# Fitting a helical minibinder to a LysR family regulatory protein

This site on a LysR family regulatory protein from Pseudomonadota poses a mixed chemical problem. Its helices set nonpolar side chains beside both acidic and basic ones, while its loops present proline rings and exposed backbone. A binder has to cover the greasy surface without stranding polar groups away from water.

Target sequence: MRITPLPPLQCLIAFEAAVRHASFTRAAAELHLTQSAISRQIQQLEEFLGRSLFVREHRSLRLTIAGEQYAAGAPSPHAMRGSHA

The starting binder, with 73 residues and three helices: MSEEELERVRRILLIQIVILLPQVERLGESFKELERKLRRLNRKVRNSPMTEEFAEEVKRLAEEYVEEAKANQ

In silico complex, binder last:
């Protein structure tokens, strides 16, 4: 399959919040969802993409290489630069 | 929308584009112009002020590009 449908919007919202907070619990609090609901939405996104986006370590949440690639759709414009241009 | 909400919208739109880019890249040479459009859209969303009007334009363009890719598969 060359093109897949876009993932459900709520999964992308959950991913953005989870990346920003580095925590499913805090992302869930912001979005007024349970931690298990956020985890399920992230799992749905991962199944859609065919890749894991997070590595769960002890008490921290980190992005996989794929997670970094999808999240780096360019950070907010700010003074730090790492892109071409 | 608040400024904070618009910035979250920006990040979500960028994620959508980044999800699409590898898929279009894999379509090959005949979709190279579409790939360039997506890369240009990504830069525009990253570097332009986010407003409700601009966000709607980006969503419309992304949908248009997805449909273009589907129609030509």

Each mutant carries replacements in the binder and is compared with the parent, the best design so far. All structures and binding effects are computed estimates that only experiments could confirm.

## Ile12Lys and Val18Leu

What happens when helix 1 takes both Ile12Lys and Val18Leu?

Result: The mutant ranks far lower, and the parent stays. In the parent, Ile12 rests against target Ile13 and Glu16, and Val18 against target Tyr70 and Gly73. The mutant cannot be placed reliably on the target. A buried lysine charge or crowding by leucine could be responsible, but the pair does not separate them.

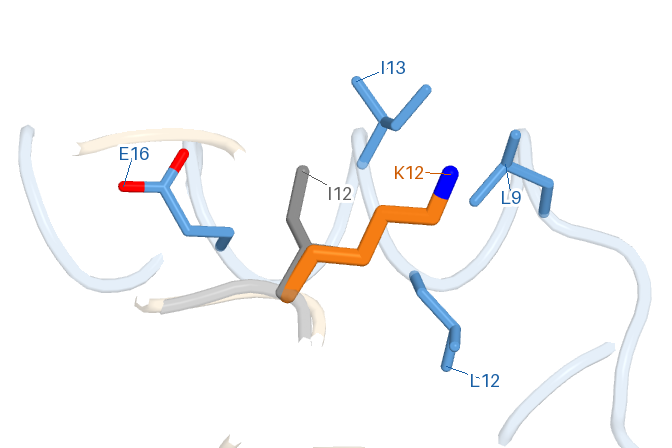
Ile12Lys, laid onto the parent's pose, with the old side chain gray, the new one orange, and target Leu9, Leu12, Ile13 and Glu16 blue. The close-ups each come from a single predicted structure, whose polar contacts are dashed; some don't hold up in repeat predictions, and the text doesn't count them.

## Arg26Asp and Gln73Asp

Do Arg26Asp in helix 1 and Gln73Asp at the chain's end matter?

Result: The pair is predicted to be neutral and is not kept. Neither original residue holds a steady target contact, and the aspartates only graze target His84 and Arg2, respectively. The new charges probably remain mostly in water.

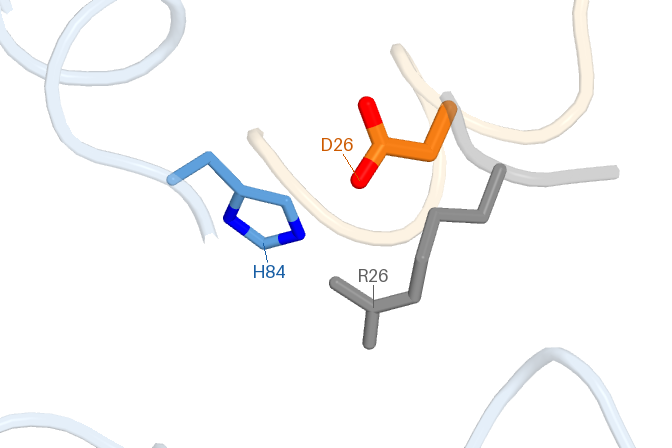
Arg26Asp with target His84.

## Val66Ala

How does Val66Ala, a smaller side chain in helix 3, fare?

Result: Predicted affinity is higher, and this mutant becomes the parent. Neither valine nor alanine steadily touches the target here, and binder Arg46 loses its packing against target Ala74. The contacts do not explain the gain.

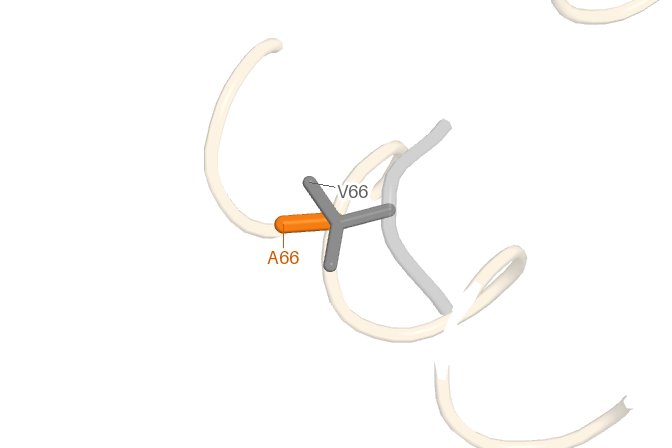
Val66Ala, with no target residue close enough to draw.

## Arg8Lys

What follows from Arg8Lys, which preserves a positive charge in helix 1?

Result: The mutant ranks about the same, so Arg8 stays. Both side chains lie against target Glu16 and Arg20, close to the latter's like charge. Lysine adds a salt bridge to target Glu30, while binder Arg11 stops packing against Glu16; these changes may offset each other.

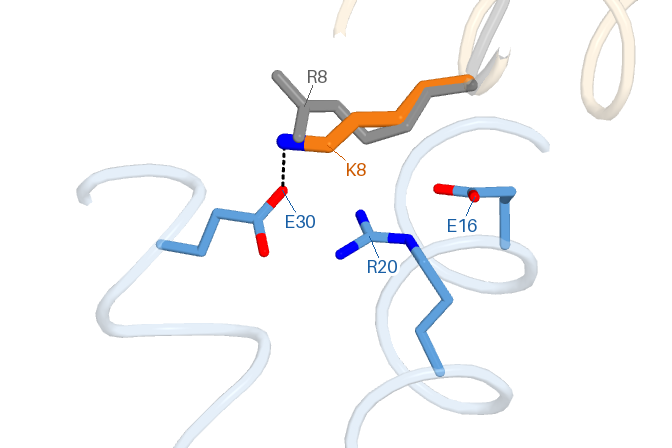
Arg8Lys with target Glu16, Arg20 and Glu30.

## Ile12Thr

What does the smaller, more polar side chain of Ile12Thr do in helix 1?

Result: It is predicted to diminish binding greatly and is dropped. Isoleucine meets target Ile13 and Glu16, whereas threonine meets target Leu12 and Ile13. Other contacts shift too: binder Arg11 and Leu14 gain packing against target Ala74, binder Val18 loses it, and binder Asn42 loses its hydrogen bond to target Gly73. Threonine keeps isoleucine's branching, so the position likely needs nonpolar bulk.

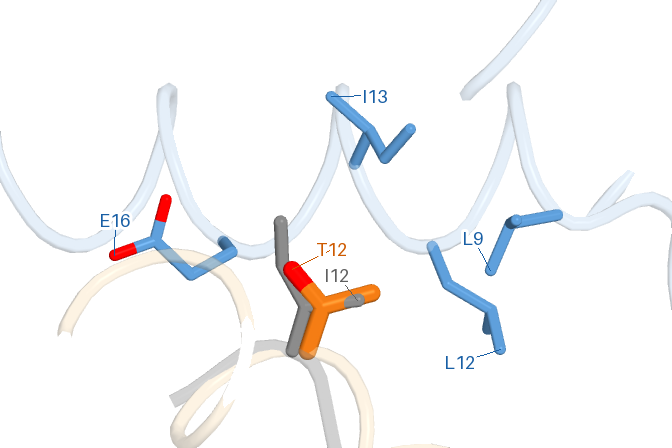
Ile12Thr with target Leu9, Leu12, Ile13 and Glu16.

## Arg8Ser and Val18Asp

How do Arg8Ser and Val18Asp act together in helix 1?

Result: The pair is computed to be strongly unfavorable, and the parent stands. Ser8 trades packing for hydrogen bonds with target Glu16 and Arg20. Where Val18 covers target Tyr70, Gly73 and Ala74, aspartate scarcely reaches Tyr70, and binder Asn42 loses its bond to Gly73. A carboxylate is plausibly costly on this uncharged patch, though this mutant alone cannot assign the blame.

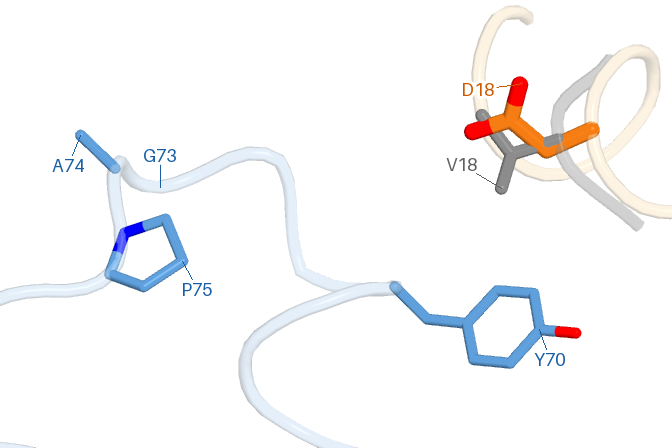
Val18Asp with target Tyr70, Gly73, Ala74 and Pro75.

## Val24Ala

What comes of trimming a helix 1 side chain with Val24Ala?

Result: Predicted affinity is lower, so valine remains. Val24 only brushes target Ile3, and alanine makes no lasting contact. So faint a contact hardly explains the loss; valine may instead support the binder's own fold.

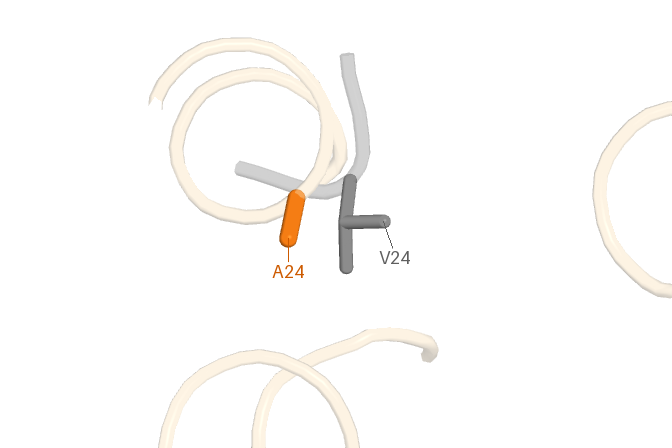
Val24Ala, with no target residue near enough to show.

## Val24Trp

What comes of enlarging the same side chain with Val24Trp?

Result: This mutant ranks far lower and is set aside. Tryptophan finds no steady target contact, although binder Ile15 gains packing against target Glu16 and binder Arg46 bonds to the backbone of target Ala72. With both smaller and larger residues losing, a size constraint within the binder is a reasonable inference.

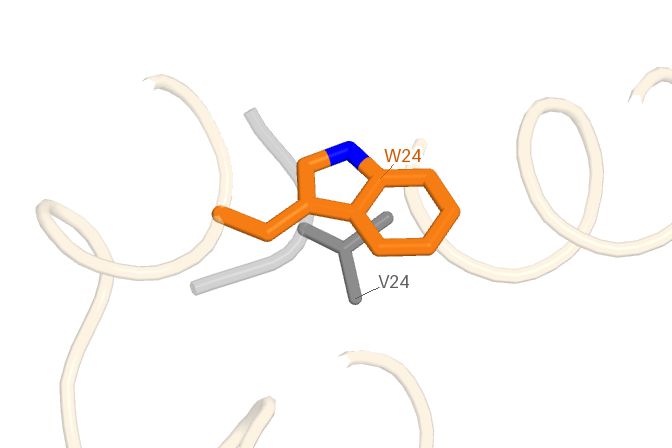
Val24Trp, with no target residue within drawing distance.

## Arg39Tyr and Asn42His

How does helix 2 respond to Arg39Tyr and Asn42His?

Result: The pair is predicted to boost binding, and both replacements enter the parent. Arg39 only skims target Pro75, whereas tyrosine packs against it. His42 preserves asparagine's hydrogen bond to the target Gly73 backbone and its contact with Pro75. Elsewhere, binder Lys70 gains packing against target Pro5. Aromatic rings suit proline's nonpolar face, which may explain the gain, but neither replacement can be credited alone.

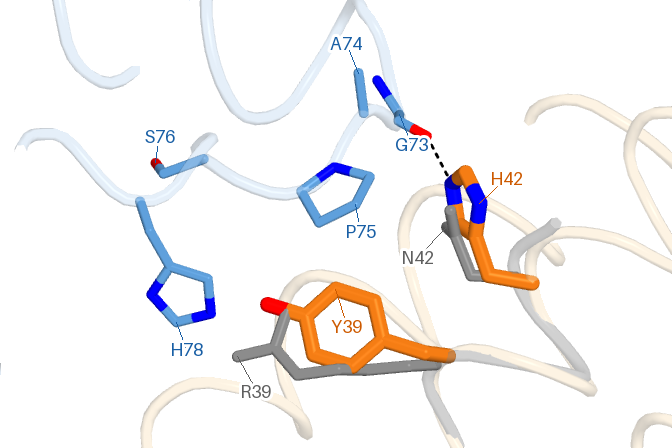
Arg39Tyr and Asn42His with target Gly73, Ala74, Pro75, Ser76 and His78.

## Arg8Ser

What does Arg8Ser do by itself?

Result: Predicted affinity is essentially unchanged, and Arg8 is retained. Serine hydrogen-bonds to target Glu16 and Arg20, giving up arginine's packing and its salt bridge to target Glu30, but also removing a positive charge near Arg20. Although the parent has since changed, this points to Val18Asp as the likely problem in the earlier pair.

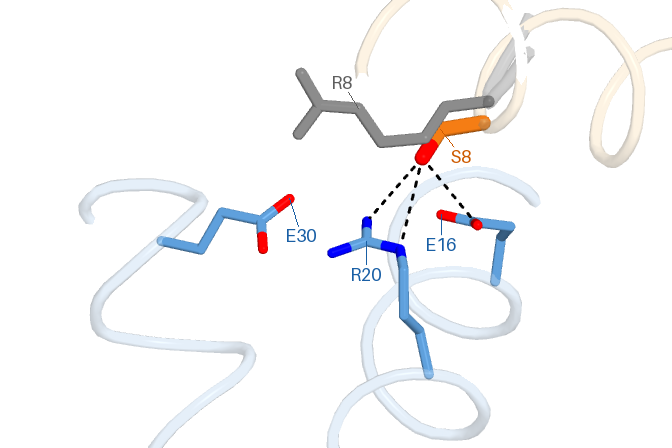
Arg8Ser with target Glu16, Arg20 and Glu30.

## Ala62Ile

What is the effect of Ala62Ile, which adds nonpolar bulk to helix 3?

Result: The replacement is computed to be favorable and is carried forward. Like alanine, isoleucine only grazes target Leu6. However, binder Ile19 now packs against Leu6 and binder Arg46 bonds to the target Ala72 backbone, while binder Ala66 loses contact with target Pro5. The benefit may be indirect, through a small change in how the helices sit.

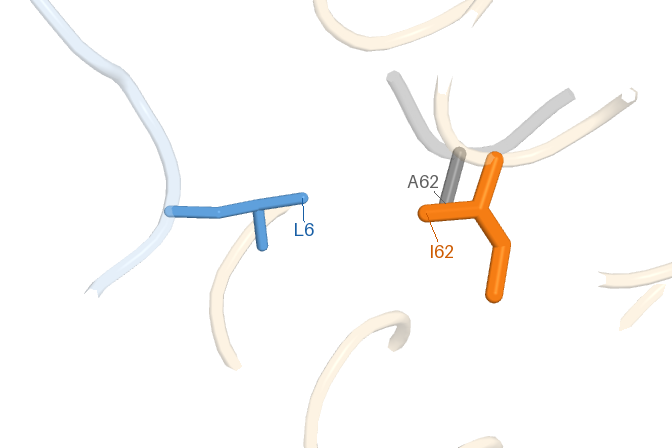
Ala62Ile with target Leu6.

## Lys70Glu

Does reversing a helix 3 charge with Lys70Glu matter?

Result: It is predicted to be neutral, leaving the parent as it is. Both side chains lie against target Ile3 and Pro5. These nonpolar partners probably engage the methylene groups that lysine and glutamate share, whatever the charge at the tip.

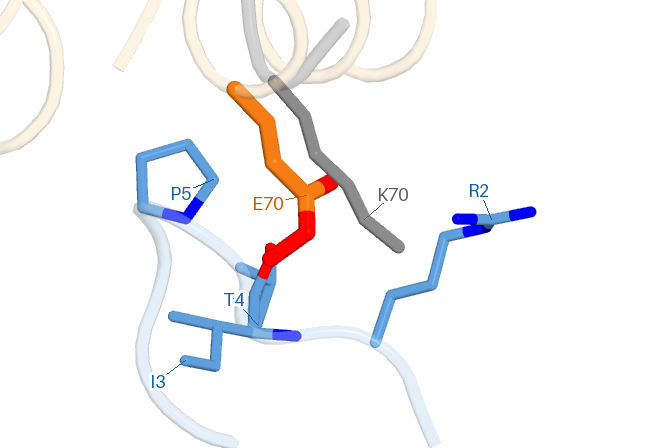
Lys70Glu with target Arg2, Ile3, Thr4 and Pro5.

## Glu25Arg

How does Glu25Arg, a charge reversal in helix 1, compare?

Result: The mutant ranks about level with the parent and is not adopted. Glutamate lightly touches target His78 and Ala79, while arginine settles against Ala79. That extra packing seems to count for little.

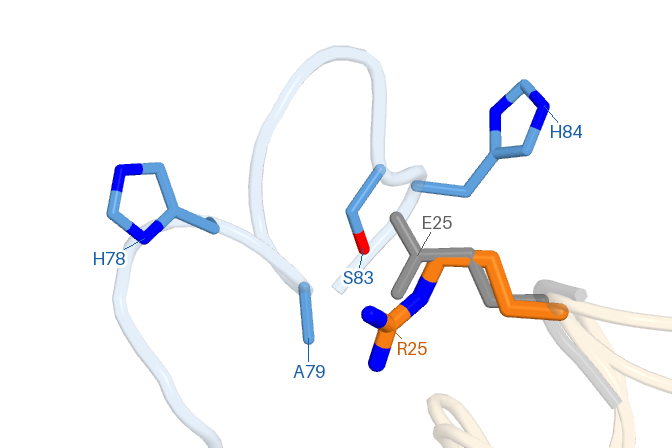
Glu25Arg with target His78, Ala79, Ser83 and His84.

## Arg26Glu and Arg46Ser

What happens with Arg26Glu in helix 1 and Arg46Ser in helix 2?

Result: Predicted binding holds steady, and neither is kept. Position 26 has no stable target contact either way. Serine forfeits the hydrogen bonds from Arg46 to the backbone of target Ala72 and Gly73, perhaps cheaply because water can satisfy the same groups.

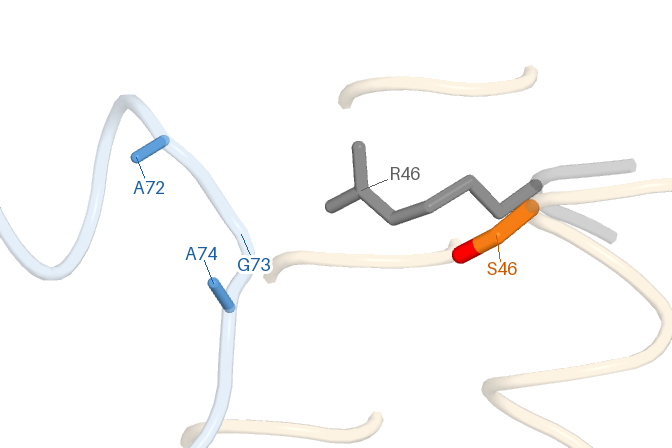
Arg46Ser with target Ala72, Gly73 and Ala74.

## Glu35Leu

What follows when Glu35Leu makes a helix 2 position nonpolar?

Result: The change is computed to be neutral, so glutamate stays. Glu35 packs against target His84 and hydrogen-bonds to it, while leucine does neither. That contact appears dispensable.

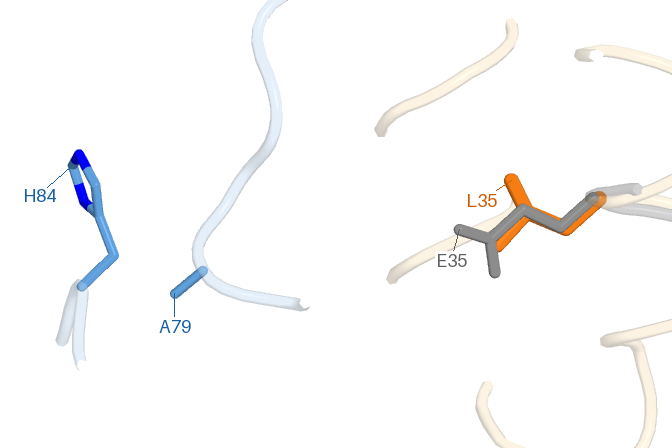
Glu35Leu with target Ala79 and His84.

## Val18Met

How does the longer side chain of Val18Met fare in helix 1?

Result: It is predicted to be deleterious and is discarded. Methionine touches the same target residues as valine, namely Tyr70, Gly73, Ala74 and Pro75, so the contacts alone give no explanation. Compact valine may fit this close approach to the target backbone with less strain and less loss of flexibility.

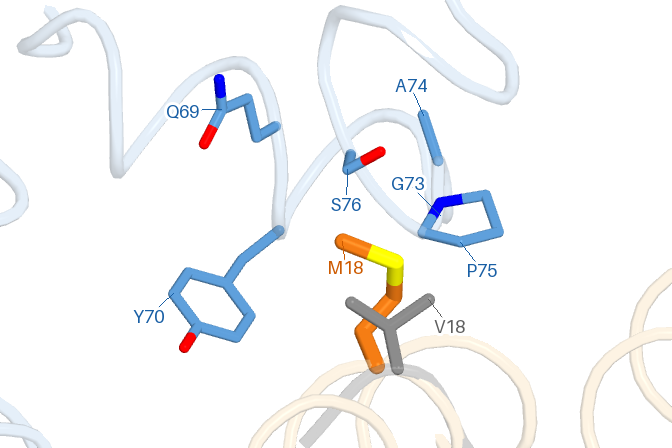
Val18Met with target Gln69, Tyr70, Gly73, Ala74, Pro75 and Ser76.

## Arg46Met and Lys70Ala

What do Arg46Met in helix 2 and Lys70Ala in helix 3 do together?

Result: The mutant ranks much the same, and the parent is retained. Methionine cannot make arginine's bonds to the backbone of target Ala72 and Gly73. Alanine keeps lysine's contact with target Pro5 but loses target Ile3. As before, both positions seem tolerant.

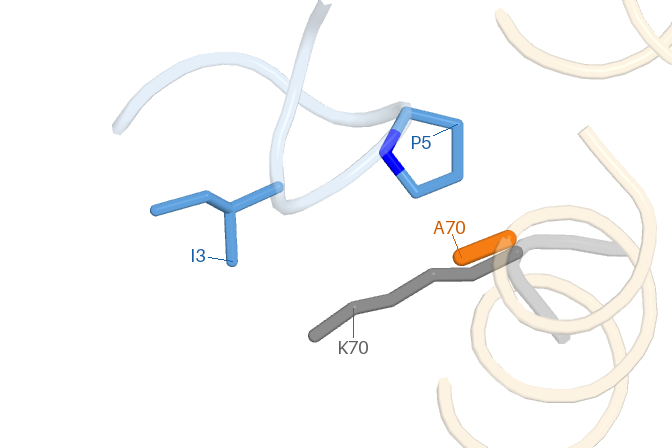
Lys70Ala with target Ile3 and Pro5.

## Glu35Tyr

Does an aromatic ring in helix 2, from Glu35Tyr, make a difference?

Result: Predicted affinity is about the same, and the replacement is not kept. Tyrosine loses glutamate's hydrogen bond and packing with target His84 and finds no steady substitute, again suggesting that this contact adds little.

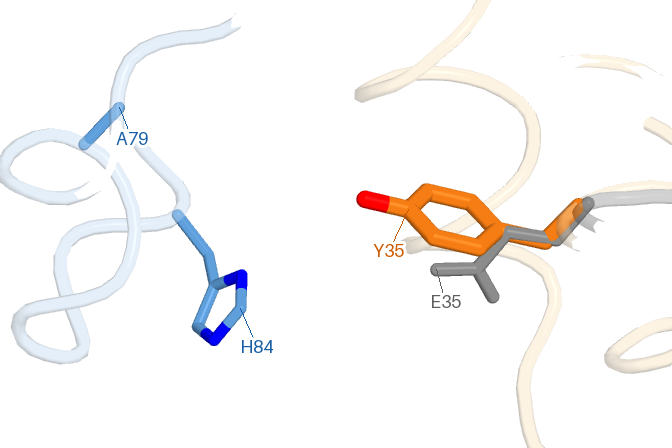
Glu35Tyr with target Ala79 and His84.

## Arg39Tyr, Asn42His, Ala62Ile and Val66Ala together

The best design of the series carries these replacements. It ranks far higher than the start, and its interface is predicted with confidence.

Final sequence: MSEEELERVRRILLIQIVILLPQVERLGESFKELERKLYRLHRKVRNSPMTEEFAEEVKRLIEEYAEEAKANQ

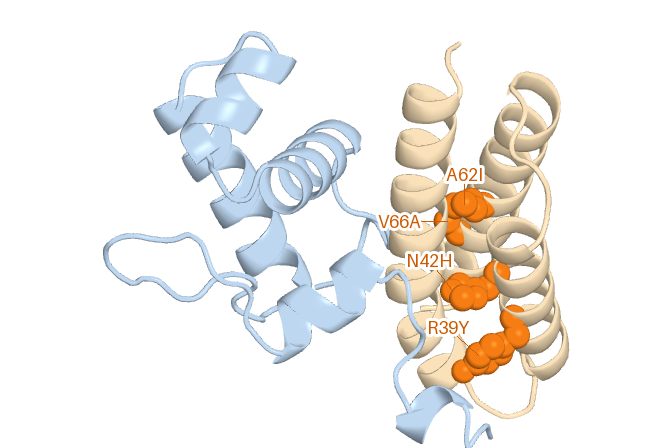
The whole final complex, with the target pale blue, the binder pale orange and side chains that differ from the start as orange spheres.

## What this target wants from a binder

The predictions favor a closely fitted nonpolar face on binder helix 1. Ile12 supplies hydrophobic bulk against target Ile13 and Glu16, and compact Val18 fits against target Tyr70 and the Gly73 to Pro75 loop. Binder Ile15 meets target Phe15, and binder Ile19 meets target Leu6, Pro7, Leu49 and Tyr70, though neither position is varied here.

On helix 2, they favor Tyr39 and His42 as a pair. Both rings lie against target Pro75, and in the final model they hydrogen-bond to the target backbone, tyrosine at Ala79 and Met80 and histidine at Gly73. Binder Val24, Ile62 and Ala66 are also preferred, perhaps because their sizes help position the helices.

The replacements tried at binder positions 8, 25, 26, 35, 46, 70 and 73 suggest freedom there, even when a modelled hydrogen bond or salt bridge is lost. The predictions argue against a small polar residue at 12, a longer or probably a charged one at 18, and a marked change of size at 24.